Student: What surface of the target does this binder cover?

Tutor: The target is a DUF4411 family protein from the Terrabacteria group. The binder, a helical minibinder of 77 residues, covers a proline-rich loop and the helices beside it, a largely nonpolar surface with several acidic side chains. All the structures and binding outcomes here come from computation, not from measurement.

Student: The target sequence is MMFLLDANTFITPKNSYYGFDLAPGFWTWLERAHAAGWVASVEAVRQELCRGGDELATWASNHPQLFLPPTSEVPQRIGELAQWTLTRQPAYQQAAQDEFLDDSADLLLVAQAACMDATVVTFEVPAPQARKRVKIPDACAALETRCVDLWECMRQTSPRLTLDLVP

The starting binder is MQELHAMLSPRLRRQLMREFFADFRPHAKDLKAILKRGLKTGDKDELRRNINAAYAKFKRALEKLMAKMRRAHRAEQ

This is the structural model for those sequences.
């Protein structure tokens, strides 16, 4: 089973709990879980992180292997998401549709996860009645793609990595 | 595309992704327009045909981009 991380799963740990100098355990887990084949993210997320101009942007530049390129099947899944986004009830505001459908990392992340039968990892919570912003869990549900938070992802992968976590 | 991406130098990977997203943006706008018109007309068969035509157009552009990147990769070898 493979997990694909959204941008906020990198940004939130960096800013709140897991600075590079203060919480090496998160970044060590990430490296090991990726090496084991359980965790990755997507190139659209890397591009978003790189625009930040900070230590995380430098880190993302230096770890391109963590961020998978789109597959040739992604355009079909994007069409399915576009249809859902434009026809879902209650209707999203036009600005919310535009934000999600016009070159968003979230759109490409969910589409690629559906192509790979992967689980999306996000801190967002479902908002089935929201009109102002498309939330990743709701988009995942539209494509019958699994969605969990970062803590659940780490819980599912950490027991297999406990003996391999080193100083 | 993943295989090609893995073969490319960092410079060519950045070029591939820049050009992919440059092709993707107009495709996303075309798709949105097609869906909005299909919802107004209610003609599901025309909607399906128009969606498929938009995908075919984007896939041709992507194939040309990938061929271009393979040539650039060989030139770097």
């Amino acid at each position: 089973m493979m997990f694909l991380l959204d941008a906020n799963t990198f940004i939130t740990p960096k800013n709140s709990y897991y600075g590079f100098d203060l919480a090496p355990g998160f970044w060590t887990w990430l490296e090991r879980a990726h090496a084991a084949g359980w965790v990755a993210s997507v190139e659209a997320v890397r591009q978003e992180l790189c625009r930040g101009g900070d230590e995380l942007a430098t880190w993302a530049s230096n770890h391109p292997q963590l961020f998978l390129p789109p597959t040739s099947e992604v355009p079909q899944r994007i069409g399915e998401l576009a249809q859902w986004t434009l026809t879902r009830q209650p209707a999203y505001q036009q600005a919310a549709q535009d934000e999600f459908l016009d070159d968003s990392a979230d759109l490409l992340l969910v589409a690629q996860a559906a192509c790979m039968d992967a689980t999306v990892v996000t801190f967002e919570v479902p908002a089935p009645q929201a009109r102002k912003r498309v939330k990743i869990p709701d988009a995942c549900a539209a494509l019958e793609t699994r969605c969990v938070d970062l803590w659940e992802c780490m819980r599912q992968t950490s027991p297999r990595l406990t003996l391999d976590l080193v100083p | 595309m993943q295989e090609l991406h893995a073969m490319l130098s960092p410079r060519l990977r950045r070029q591939l992704m820049r050009e992919f997203f440059a092709d993707f943006r107009p495709h996303a706008k075309d798709l949105k327009a097609i869906l909005k018109r299909g919802l107004k007309t209610g003609d599901k068969d025309e909607l399906r045909r128009n969606i498929n035509a938009a995908y075919a157009k984007f896939k041709r552009a992507l194939e040309k981009l990938m061929a271009k990147m393979r040539r650039a990769h060989r030139a770097e070898q």

What does the swap Lys32Arg do?

Tutor: Lys32, in the binder's second helix, forms salt bridges with target Asp98 and Asp102. The swap is a predicted loss, and the variant has no reliable pose. Arginine keeps the charge, so perhaps its broad, flat tip fits these aspartates less well.

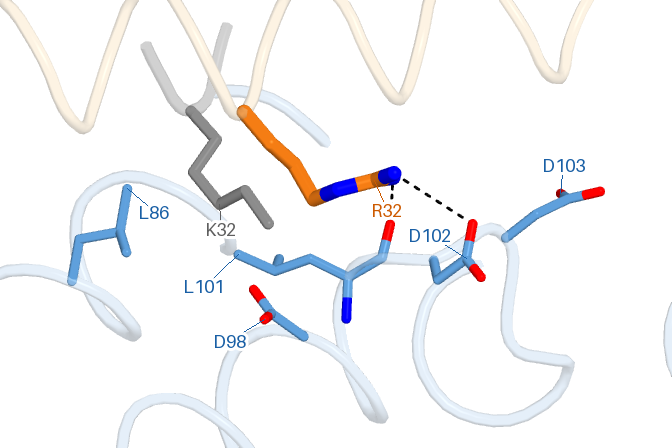
Lys32Arg near target Asp98, Leu101 and Asp102, with the old side chain gray, the new one orange and target residues blue. Dashes in these pictures mark polar contacts in a single prediction; the description keeps to bonds found in a majority of the models.

Student: And Phe58Arg, in the third helix?

Tutor: The binder's Phe58 rests against target Pro75. Arginine scores below the baseline, our running best, which is still the starting design. Its placement is uncertain, but aromatic rings pack well against proline, and a charged chain is probably a poor substitute.

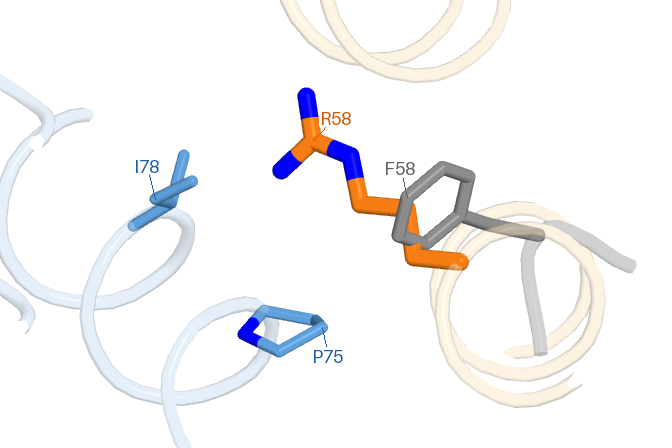
Phe58Arg beside target Pro75 and Ile78.

Student: What about Phe21Ile?

Tutor: Phe21 reaches from the second helix to target Ala44, Gln47 and Leu108. Predicted affinity falls, with no dependable picture of the new contacts. Isoleucine is also hydrophobic, but may be too short to span those residues.

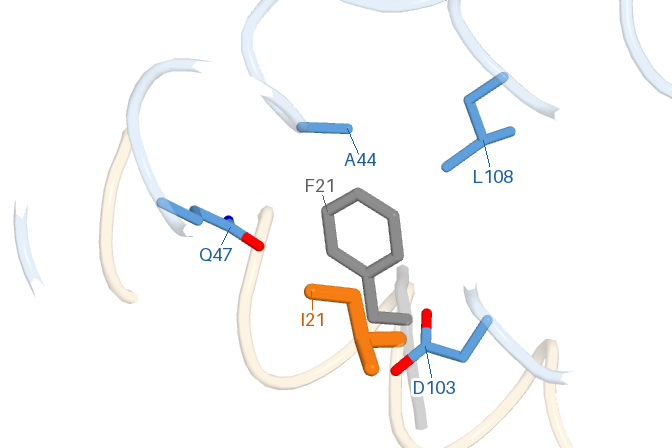
Phe21Ile, laid onto the earlier pose, near target Ala44, Gln47 and Leu108.

Student: How does Gln2Glu/Asp23Lys/Lys44Tyr/Lys59Glu fare?

Tutor: Binder Gln2 touches target Pro69 and Thr71, while the other three have no lasting contact. The combination is predicted to weaken binding, and its pose is unresolved. Every swap alters charge, and this trial cannot assign the blame to any one.

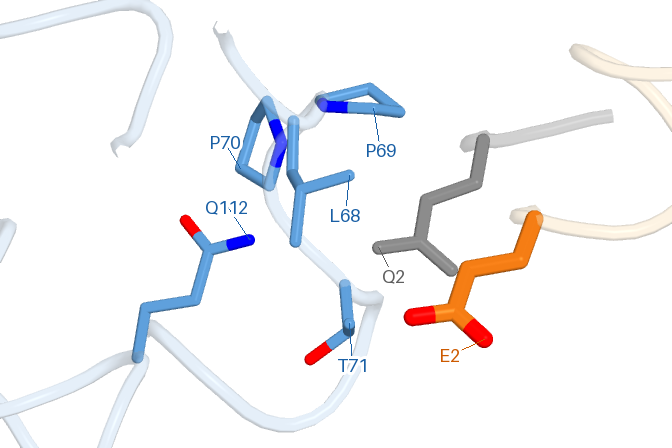
Gln2Glu near target Pro69, Pro70 and Thr71.

Student: What happens with Met1Gly?

Tutor: Met1, at the binder's tip, lies against target Pro70. Glycine gives a predicted loss and no trustworthy pose. Removing the side chain plausibly costs that packing and loosens the start of the first helix.

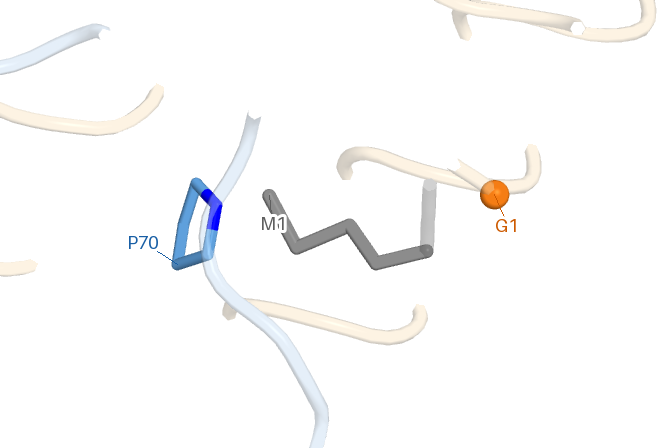
Met1Gly beside target Pro70.

Student: And Phe20Tyr?

Tutor: Phe20, in the second helix, also meets target Pro70. Tyrosine scores below the baseline and cannot be placed with confidence. It adds only a hydroxyl, which suggests that a polar group at the ring's tip is unwelcome here.

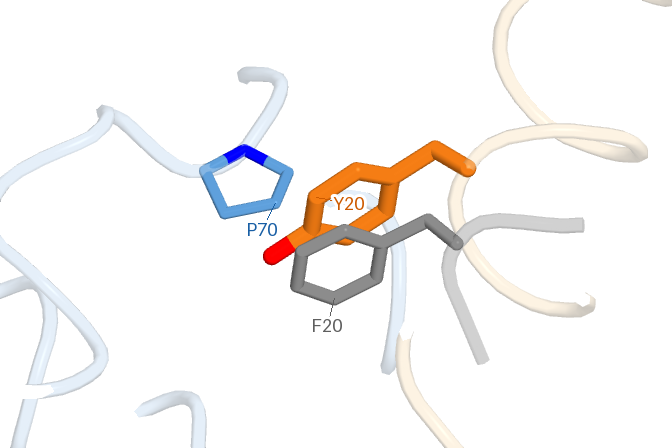
Phe20Tyr beside target Pro70.

Student: Further along that helix, what does Lys36Tyr do?

Tutor: Lys36 leans on target Leu86. Predicted affinity falls, and the new contacts are unclear. A rigid ring may fit worse than a flexible chain, and it removes a positive charge near the target's acidic patch.

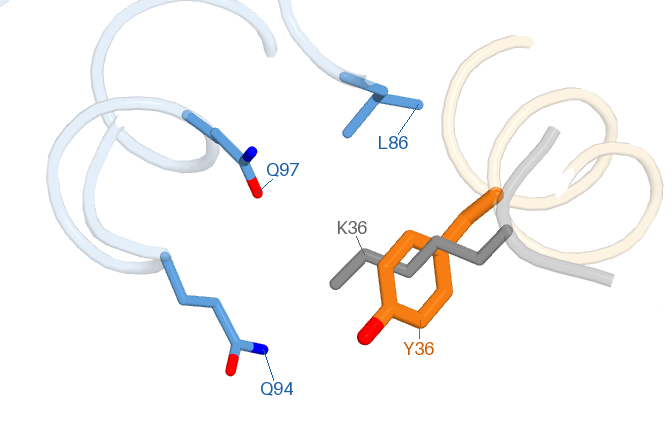
Lys36Tyr near target Leu86, Gln94 and Gln97.

Student: What about Gln2Val/Phe20Lys/Tyr55Thr/Phe58Ile?

Tutor: Gln2 contacts target Pro69 and Thr71, Phe20 target Pro70, Tyr55 target Pro75 and Gln76, and Phe58 target Pro75. The set is a predicted loss without a settled pose. Taking three aromatic rings off the prolines could explain it, though their effects cannot be separated. The starting design remains the baseline.

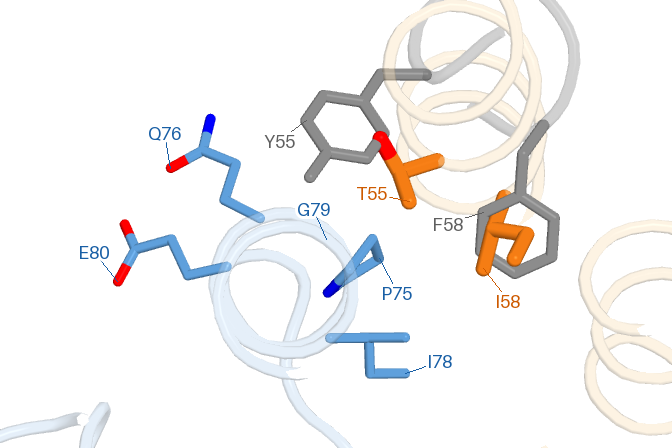
Tyr55Thr and Phe58Ile near target Pro75, Gln76 and Ile78.

Student: How does Phe20Trp compare?

Tutor: Again the old ring sits on target Pro70. This is a large predicted gain, and it becomes the baseline. Trp20 keeps that contact, while binder Lys32 adds packing against target Leu101 and binder Lys36 a salt bridge to target Asp98. The broader ring probably covers the proline better without tyrosine's protruding hydroxyl, and may help seat the whole helix.

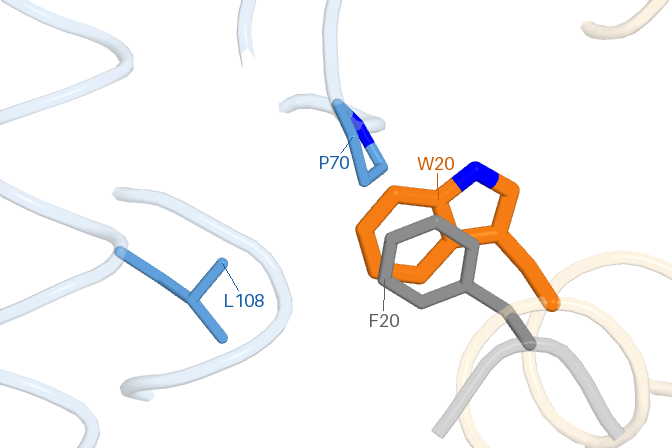
Phe20Trp with target Pro70 and Leu108.

Student: With Trp20 in place, what does Leu35Tyr do?

Tutor: Leu35 nestles against target Ala82, Gln83 and Leu86. Predicted affinity is essentially unchanged, so leucine stays. Tyrosine keeps those partners and also reaches target Gly79. There seems to be room for a ring, but an added contact need not bring a benefit.

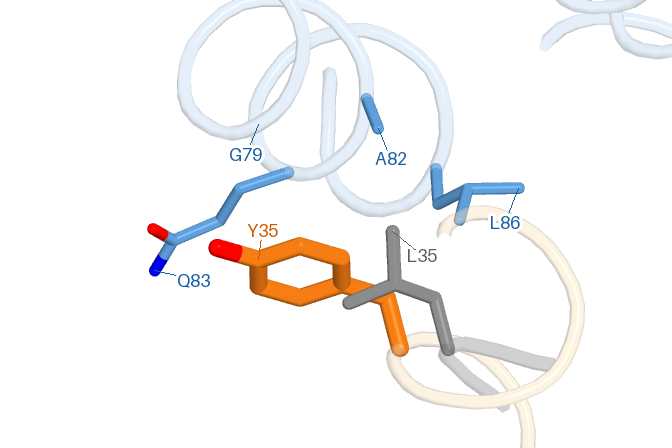
Leu35Tyr among target Gly79, Ala82, Gln83 and Leu86.

Student: And His5Trp?

Tutor: His5, in the first helix, lies against target Pro69. The swap scores far below the baseline, and no convincing pose emerges. Tryptophan may simply be too bulky at this part of the loop.

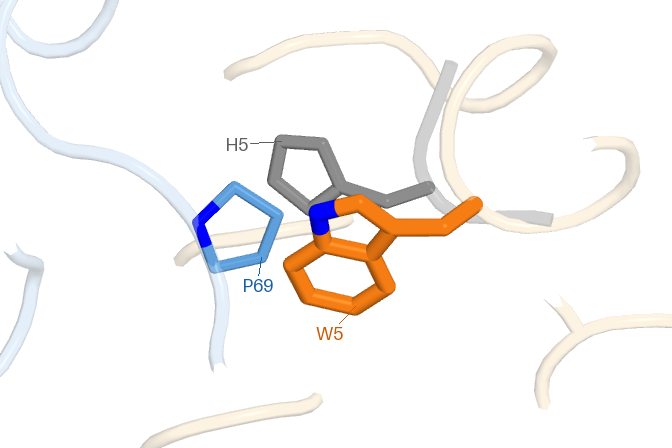
His5Trp, laid onto the earlier pose, beside target Pro69.

Student: What does Lys59Glu do by itself?

Tutor: Lys59, in the third helix, has no consistent partner on the target. The swap is predicted to strengthen binding and is carried forward. Glutamate has no steady partner either, so contacts do not explain the gain, though charge balance within the binder might. The same swap belongs to an earlier losing combination, which shows how little a group result says about each member.

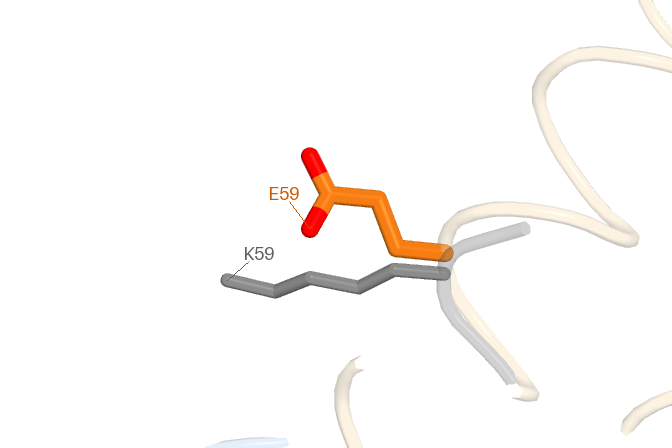
Lys59Glu, with no target residue close enough to be drawn.

Student: How about Leu39Tyr?

Tutor: Leu39, late in the second helix, touches target Leu86 and Thr87. Predicted affinity falls, so leucine is retained. Tyrosine holds both contacts and adds target Gln83, so lost packing is not the evident cause. A compact, nonpolar side chain may just fit more comfortably.

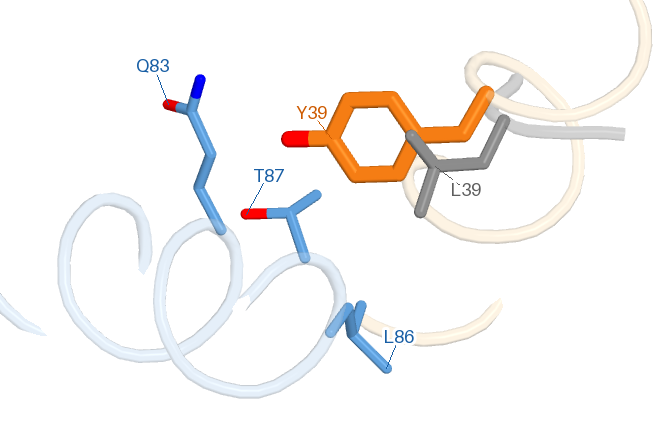
Leu39Tyr with target Gln83, Leu86 and Thr87.

Student: What happens with Phe24His?

Tutor: In the baseline, Phe24 packs against target Ile78 and Leu108. Histidine brings a predicted gain and is kept. It contacts target Asp103 instead, forming a hydrogen bond, and binder Arg25 trades its salt bridge with that aspartate for a backbone hydrogen bond. Binder Lys29 now meets target Asp102, and binder Tyr55 hydrogen-bonds to the backbone of target Pro75. These polar contacts apparently outweigh the lost hydrophobic packing.

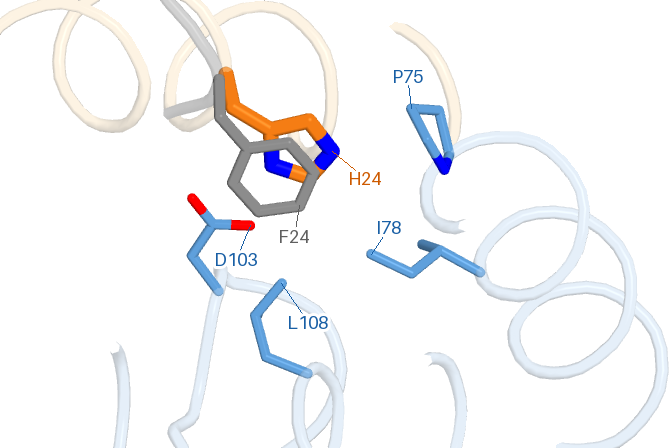
Phe24His near target Ile78, Asp103 and Leu108.

Student: And Leu47Ala?

Tutor: Leu47, in the third helix, makes no steady contact with the target. The result is a large predicted loss, and the baseline stands. Ala47 only grazes target Leu86, and the binder shifts. Its Gln2 and Ile51 pick up target Pro69 and Gln83, respectively, but its Arg25, Lys29 and Lys32 lose their respective contacts with target Asp103, Asp102 and Leu101. In this setting, leucine may support the arrangement of the binder's helices.

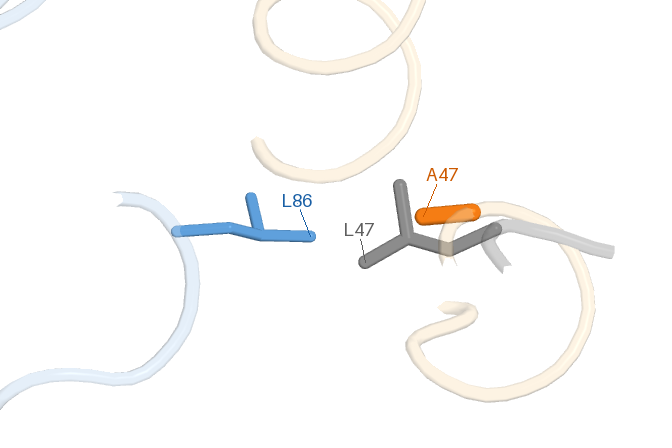
Leu47Ala near target Leu86, with the old binder laid onto the new pose.

Student: What about His27Tyr/Lys44His/Leu47Ala/Tyr55Val?

Tutor: Of these binder residues, only Tyr55 steadily engages the target, touching its Pro75 and Gln76 and hydrogen-bonding to the Pro75 backbone. The combination scores above the baseline and replaces it.

The pose shifts. Tyr27 hydrogen-bonds to the backbone of target Pro75 and Gly79 and packs against target Pro75 and Ile78. His44 makes a backbone hydrogen bond to target Gln83 and rests on target Leu86 and Thr87. Ala47 brushes target Gln83 and Leu86, while Val55 keeps tyrosine's packing without its hydrogen bond. Binder Trp20 gains target Val74, and binder Leu31 gains target Ala82 and Leu101, but binder His24 and Arg25 lose their hydrogen bonds to target Asp103.

The new contacts along the target helix may compensate for Leu47Ala, or the new pose may suit a small residue there. No single swap can take the credit.

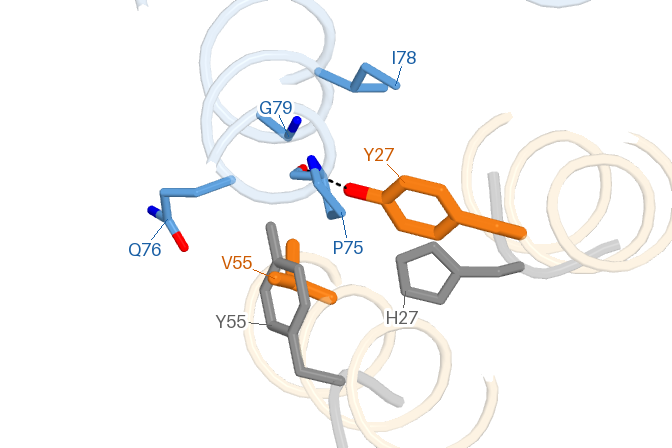
Tyr55Val and His27Tyr with target Pro75, Gln76, Ile78 and Gly79.

Student: Which design ranks best overall?

Tutor: The one carrying Phe20Trp/Phe24His/His27Tyr/Lys44His/Leu47Ala/Tyr55Val/Lys59Glu. It scores far above the start, and its interface is predicted with confidence. Its sequence is MQELHAMLSPRLRRQLMREWFADHRPYAKDLKAILKRGLKTGDHDEARRNINAAVAKFERALEKLMAKMRRAHRAEQ

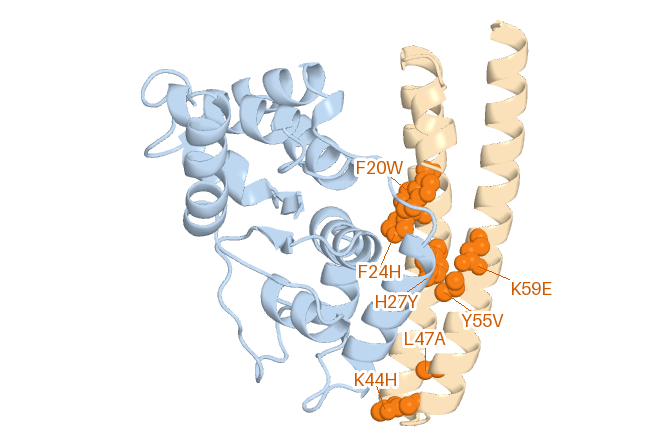
The final complex, with the target pale blue, the binder pale orange and side chains that differ from the start as orange spheres.

Student: So what does this target want from a binder?

Tutor: The predictions favor rings against the target's prolines: binder His5 on Pro69, Phe58 on Pro75 and especially Trp20 on Pro70. Nearby, they favor keeping Met1 and an aromatic Phe21, which spans target Ala44, Gln47 and Leu108. Binder leucines 31, 35 and 39 cover the patch around target Ala82 and Leu86. Lysine is preferred at binder position 32, facing target Asp98 and Asp102, and also at 36.

Binder Tyr27 and His44 add hydrogen bonds along the target helix, though they are supported only as a set with Ala47 and Val55. Binder His24 and Glu59 each bring a predicted gain alone, but the His24 bond to target Asp103 is absent from the final pose.

On the binder, the predictions argue against a hydroxyl on the ring at 20, isoleucine at 21, arginine at 32 or 58, tryptophan at 5, tyrosine at 36 or 39, and trimming Leu47 on its own. They favor matching each side chain to its own patch over adding bulk or contacts everywhere.